Interviewer: The target is a bacterial Death on curing protein-like protein: MNEPTWLTEQMVLAIHEDLISQYGGLSGVRDSPLLAASLARPQHRFSYQSEVSLWELAAAYCFALCKNHPFVDGNKRTAFMAMYIFLGLNGYGFNAPEPEIVLVMEGLASGEIDENALHVWLEKYADKLL

The starting nanobody, numbered sequentially along its chain, is: EVQLVESGGGVVQPGGSLRLSCAASGFTKGGFMSYWYRQAAGIERELIAYIMILDRTDYVDSVKGRFTISRDNSENTMYLQMNSLRAEDTGLYYCARAGLDGSSGGRLDGIVLHWGQGTLVTVSS

This is the structural model for those sequences.
Amino acid sequence: MNEPTWLTEQMVLAIHEDLISQYGGLSGVRDSPLLAASLARPQHRFSYQSEVSLWELAAAYCFALCKNHPFVDGNKRTAFMAMYIFLGLNGYGFNAPEPEIVLVMEGLASGEIDENALHVWLEKYADKLL
Amino acid sequence: EVQLVESGGGVVQPGGSLRLSCAASGFTKGGFMSYWYRQAAGIERELIAYIMILDRTDYVDSVKGRFTISRDNSENTMYLQMNSLRAEDTGLYYCARAGLDGSSGGRLDGIVLHWGQGTLVTVSS
Repeated sequence: MNEPTWLTEQMVLAIHEDLISQYGGLSGVRDSPLLAASLARPQHRFSYQSEVSLWELAAAYCFALCKNHPFVDGNKRTAFMAMYIFLGLNGYGFNAPEPEIVLVMEGLASGEIDENALHVWLEKYADKLL
Repeated sequence: EVQLVESGGGVVQPGGSLRLSCAASGFTKGGFMSYWYRQAAGIERELIAYIMILDRTDYVDSVKGRFTISRDNSENTMYLQMNSLRAEDTGLYYCARAGLDGSSGGRLDGIVLHWGQGTLVTVSS
């Protein structure tokens, strides 16, 4: 695949600040190195895997942010929204039913759902936006 | 409660211009992803443009180069500047904004679209 448009740290910080402002929680980055590592994960996958899908890269963002917990609060919401925005930057919407989103994200946080299962789920519900 | 209100529609000659506004209330200023859709008579509502966080934008091919989406976060308002209008641009124009569904008590929610009521654009000679 062609190189996608990547999330920047500035974008992810803006996503987090907006989520905290709109839906509540404590602001702030708990661990800046973990935030940086989380955002580097998809780019490392693209660099080292000869065939990587957009869905695998989107899943890498969501998984890393959710599991590494780089923010004081709002990590699951930020992880999900970062993935959603990454897909949108690359021309895809995401239209999974709300109850499935809740179950998948809770399963990701508990370890019940791994990164591979996550990208398969993303591919199922991603549709070209334009 | 959240609300979107479109304005700026009207009757215009082919080749003319209009600027649509979408004022948001009950949302924080800014936003993740906001959309313009249009609906011509007898056709399903179609996405034509969107604006993302940090003002990243994209457009359907039929409006590229003629329409510009923008926003003013200080006024919590999104705009659609429509230039070089054509008869086929006639329709109801809706703004929409992505938000989280709060039905799960605010823990983790799905994405829902909040819609405005629409503003009519008529392009006629």

All structures and binding changes here are computed predictions, unconfirmed by measurement.

In the first round, binder Asp101 in CDR3 sits near target Glu98. If we make D101K, do we lose affinity?

Designer: No, we are predicted to gain it. Lys101 forms a salt bridge with Glu98, probably turning repulsion between two acids into attraction. This variant becomes the parent sequence, on which further mutations are built.

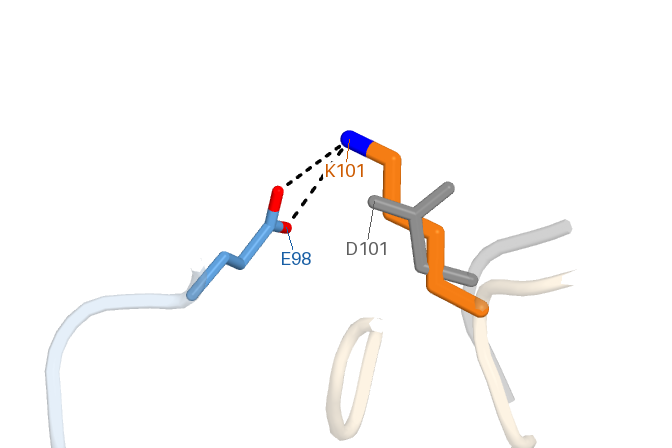
D101K beside target Glu98, with the old side chain gray, the new one orange and the target blue. Each close-up shows one of several predicted models, with close polar atoms joined by dashes; the text goes by what most predictions agree on, which may be fewer bonds.

Interviewer: Binder Met52 in CDR2 touches target Ile85, Gly88 and Leu89, while Asp109 in CDR3 meets target Val102. How would you describe the impact of M52V/D109L on binding?

Designer: Strongly positive, by prediction. Val52 keeps Gly88 and Leu89, and Leu109 only grazes target Glu98, Ile101 and Val102. Removing another acid near Glu98 may help, but this round cannot separate the mutations. Both carry forward.

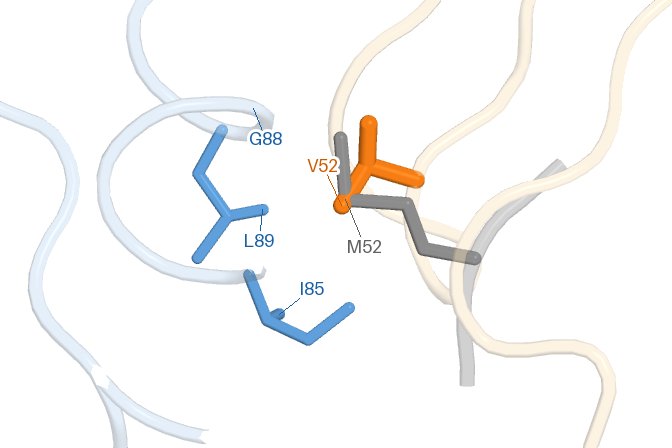
M52V with target Ile85, Gly88 and Leu89.

Interviewer: Binder Leu108 in CDR3 rests against target Phe80 and Met105. We are deciding what to keep, so should L108F bind worse than the parent sequence?

Designer: No, it should bind about the same. Phe108 also reaches target Arg77 and Ile101, but leucine apparently covers this hydrophobic patch adequately. Leu108 stays.

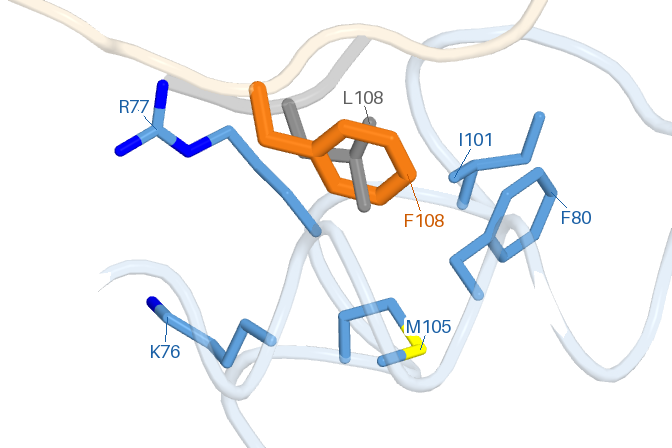
L108F with target Lys76, Arg77, Phe80, Ile101 and Met105.

Interviewer: Binder Lys29 in CDR1 hydrogen-bonds through its backbone to target Asp18. Does K29S cost affinity?

Designer: No, predicted affinity is kept. Serine makes its own hydrogen bond to Asp18, while binder Gly30 loses one. The positive charge seems dispensable, but the parent sequence stands.

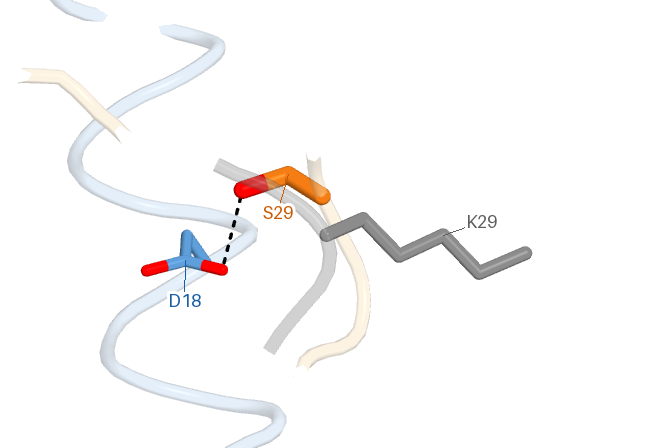
K29S with target Asp18.

Interviewer: Binder Leu109 lightly brushes target Glu98, Ile101 and Val102. What is the impact of the reversal, L109D?

Designer: Negative, most likely, in the prediction. Aspartate brushes the same residues, but binder Arg107 loses its salt bridge to target Glu106. An acid plausibly sits poorly near Glu98. This suggests D109L contributes to the earlier paired gain, and Leu109 stays.

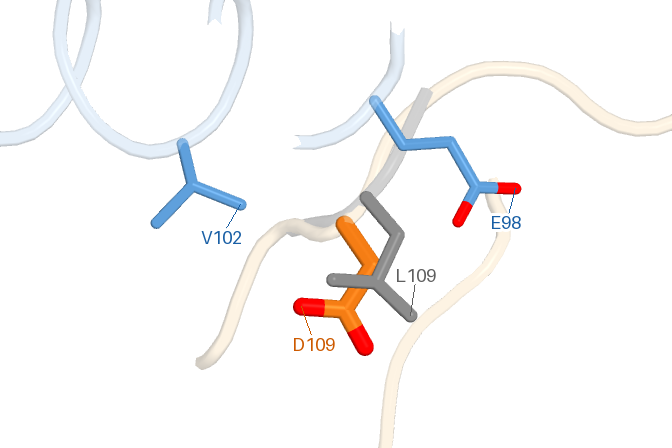
L109D with target Glu98 and Val102.

Interviewer: Starting from that same lightly engaged leucine, should L109Y bind worse than the parent sequence?

Designer: No, similar binding is expected. Tyrosine leans on target Val102. Since two different uncharged side chains serve equally, avoiding negative charge may matter more than shape here. We keep leucine.

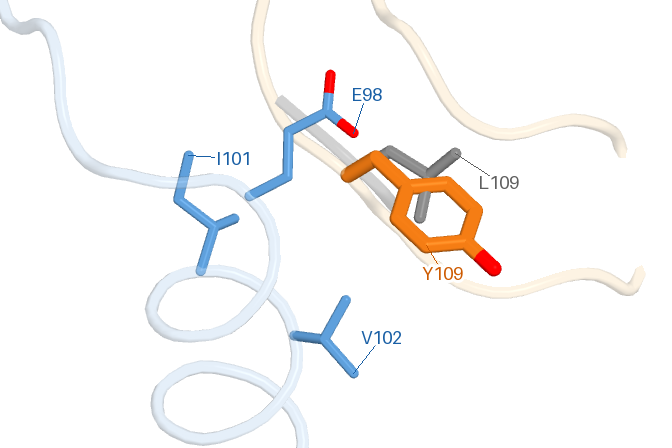
L109Y with target Glu98, Ile101 and Val102.

Interviewer: Binder Asp58 in CDR2 touches target Leu130. Leu100 in CDR3 nestles among target Leu19, Tyr23, Arg77, Phe80 and Met81, its backbone hydrogen-bonded to Tyr23. If we make D58Y/L100I, do we lose affinity?

Designer: No, computed affinity holds. Tyr58 trades Leu130 for target Leu89, touching it and hydrogen-bonding to its backbone. Ile100 retains everything except Phe80, as seems reasonable for a similar hydrophobe. Opposing effects could be cancelling, and neither mutation is kept.

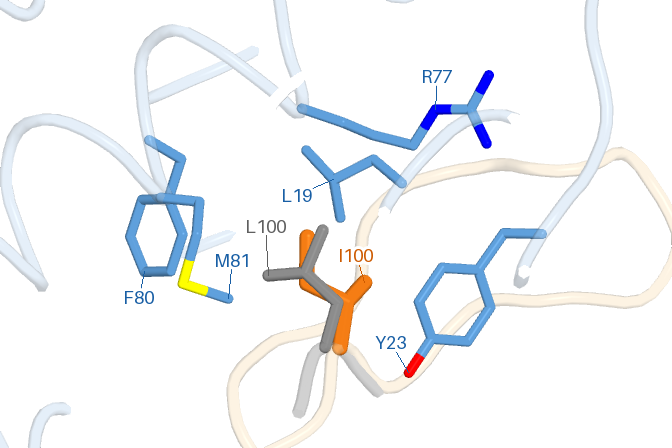
L100I with target Leu19, Tyr23, Arg77, Phe80 and Met81.

Interviewer: Binder Ile53 in CDR2 contacts target Met11 and Ile85, and Gly106 in CDR3 just reaches target Arg77. How does I53L/G106A affect binding?

Designer: Negligibly, the predictions suggest. Leu53 has the same partners, and Ala106 remains at the fringe of Arg77. These conservative changes probably present much the same surface, and neither carries forward.

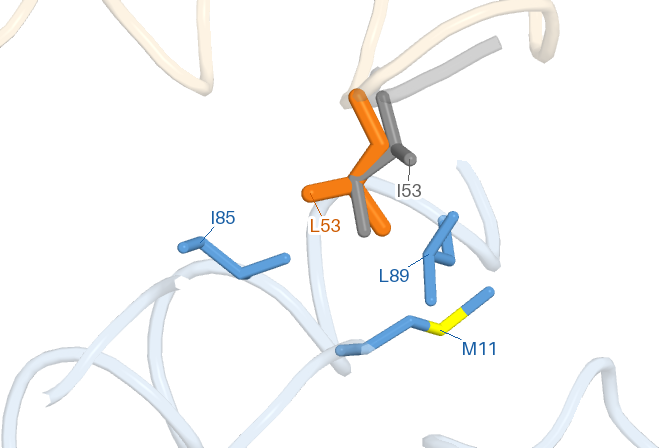
I53L with target Met11, Ile85 and Leu89.

Interviewer: Binder Phe32 in CDR1 lies against target Ala14, Ile15, Asp18 and Ile85, and Ile111 in CDR3 against target Phe80, Met81 and Tyr84. Should F32L/I111V bind worse than the parent sequence?

Designer: No, it is modelled as about equal. Leu32 touches Ile15, Asp18 and Met81, while Val111 keeps only Tyr84. The smaller hydrophobes seem tolerated together, though one could offset the other. The parent sequence is unchanged.

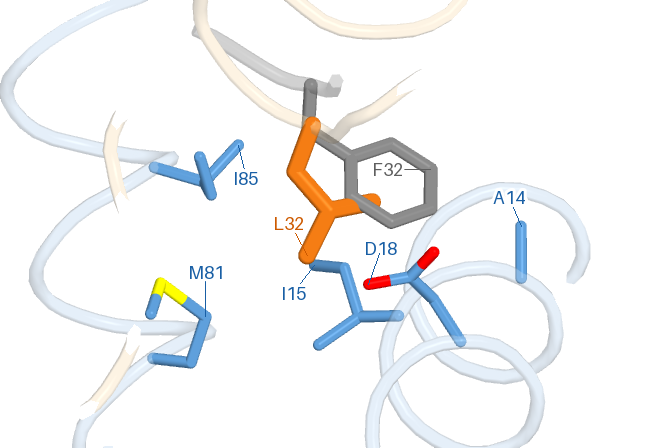
F32L with target Ala14, Ile15, Asp18, Met81 and Ile85.

Interviewer: Binder Phe32 therefore still has its contacts, while Leu54 in CDR2 has no consistent partner on the target. If we make F32L/L54G, does affinity fall?

Designer: No, predicted affinity rises. Leu32 fits against target Ile15, Asp18, Met81 and Ile85, and Gly54 skims target Met11. The backbone of binder Gly106 gains a hydrogen bond to target Arg77, although some contacts elsewhere disappear. The loops may settle more comfortably, but the credit belongs to the pair. Both join the parent sequence.

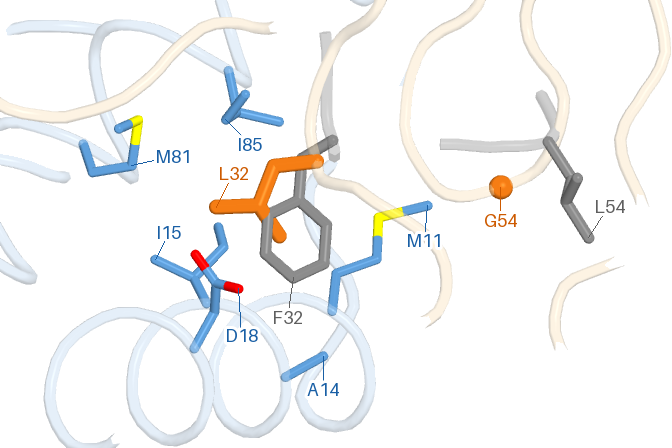
F32L/L54G with target Met11, Ala14, Ile15, Asp18, Met81 and Ile85.

Interviewer: In the binder's CDR2, Ile53 now touches target Met11, and Arg56 lies against target Leu89 and hydrogen-bonds to its backbone. How would you describe the impact of I53L/R56K?

Designer: Most likely negligible, as computed. Leu53 adds target Ala14 and Ile15, and Lys56 keeps both Leu89 interactions while hydrogen-bonding to target Thr5. Binder Thr28 loses its hydrogen bond to target Asp18, so gains and losses may balance. Neither is adopted.

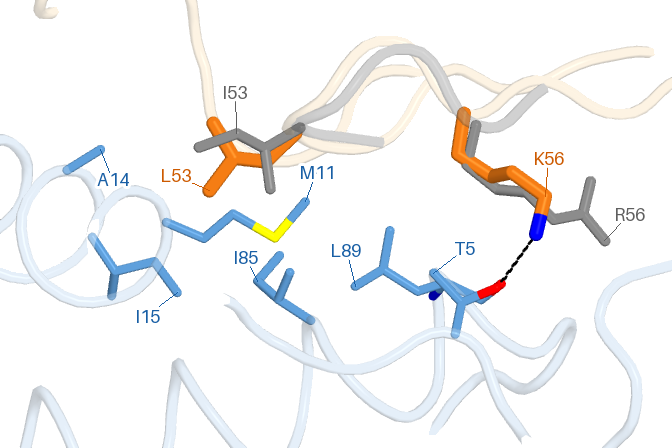
I53L/R56K with target Thr5, Met11, Ala14, Ile15, Ile85 and Leu89.

Interviewer: In the binder's CDR3, Leu108 sits on target Phe80 and Met105, while Gly110 hardly reaches target Phe80 and Ile101. Should L108M/G110M bind worse than the parent sequence?

Designer: Yes, weaker binding is predicted. Met108 has no lasting target contact, and Met110 meets target Glu98. Binder Leu109 shifts toward target Lys76, Arg77 and Met105, and binder Gly106 loses its hydrogen bond to Arg77. Replacing glycine with a long side chain may rearrange the loop, though either mutation could be responsible. Both are dropped.

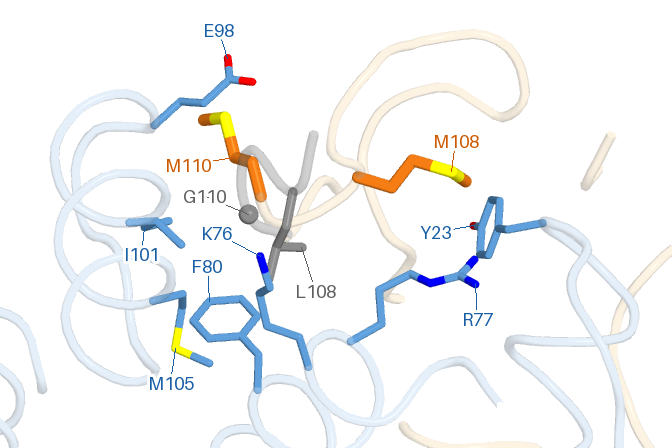
L108M/G110M with target residues including Arg77, Phe80, Glu98, Ile101 and Met105.

Interviewer: Binder Arg56 still touches target Leu89 and bonds to its backbone. Do we lose affinity with R56Q?

Designer: No, it is expected to hold. Glutamine stays against Leu89 without the hydrogen bond, suggesting that neither that bond nor the charge is essential. Arg56 remains.

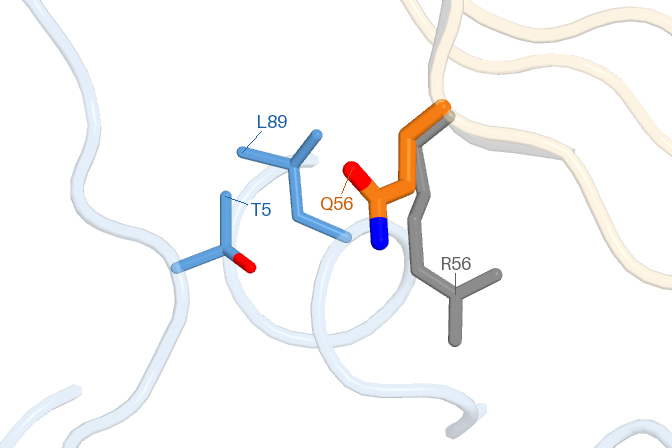
R56Q with target Thr5 and Leu89.

Interviewer: Binder Gly54 makes only glancing contact with target Met11. What impact does G54F have on binding?

Designer: Very little is predicted. The ring reaches target Gln10, Met11 and Ala14, while hydrogen bonds elsewhere are exchanged. A large residue apparently fits, so removing bulk here does not readily explain the F32L/L54G gain. Gly54 stays.

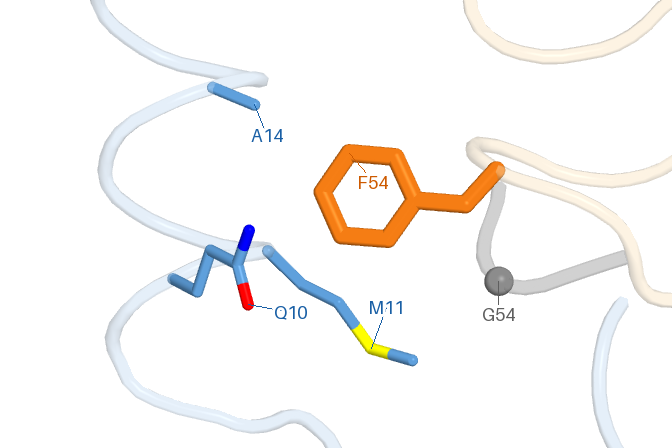
G54F with target Gln10, Met11 and Ala14.

Interviewer: Returning to binder Arg56 and its hold on target Leu89, should R56K alone bind worse than the parent sequence?

Designer: No, the prediction is about the same. Lysine preserves both Leu89 interactions and again hydrogen-bonds to target Thr5. That bond may be worth little in competition with water. We keep Arg56.

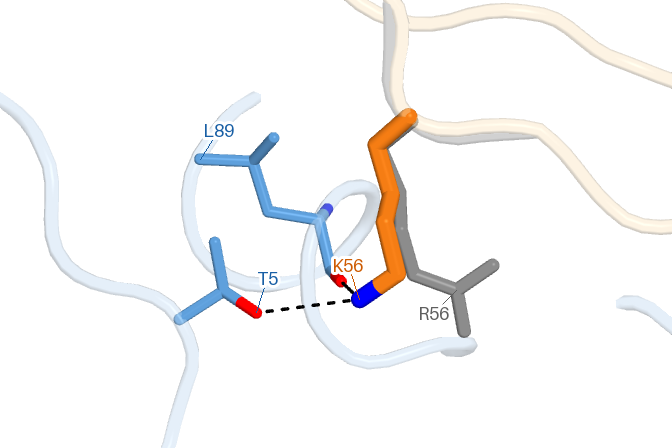
R56K with target Thr5 and Leu89.

Interviewer: Which design comes out best overall?

Designer: The one carrying F32L/M52V/L54G/D101K/D109L. It is predicted to bind far better than the start, with a confidently modelled interface. Its sequence is: EVQLVESGGGVVQPGGSLRLSCAASGFTKGGLMSYWYRQAAGIERELIAYIVIGDRTDYVDSVKGRFTISRDNSENTMYLQMNSLRAEDTGLYYCARAGLKGSSGGRLLGIVLHWGQGTLVTVSS

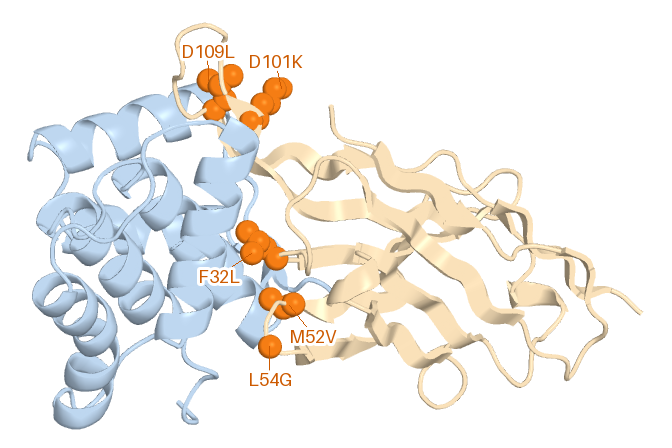
The whole final complex, with the target pale blue, the binder pale orange and side chains that differ from the start as orange spheres.

Interviewer: What does this target want from a binder?

Designer: The predictions favor a CDR3 that complements target Glu98, with a positive lysine at binder position 101 and an uncharged residue, leucine or tyrosine, at 109. Aspartate is best avoided at both.

Much of the remaining interface is hydrophobic. Binder Leu32, Val52, Leu100, Leu108 and Ile111 cover the target helices around Ile15, Leu19, Phe80, Met81, Ile85 and Met105. Binder Tyr35 hydrogen-bonds to target Tyr84, and binder Leu47 and Tyr50 meet target Leu129 and Leu130, though no round tests those three binder positions.

On the binder, the predictions also favor Leu32 together with Gly54, and disfavor replacing Leu108 and Gly110 jointly with methionine. Position 56 accepts arginine, lysine or glutamine, and aromatic rings at 54, 108 or 109 add contact without improving predicted binding.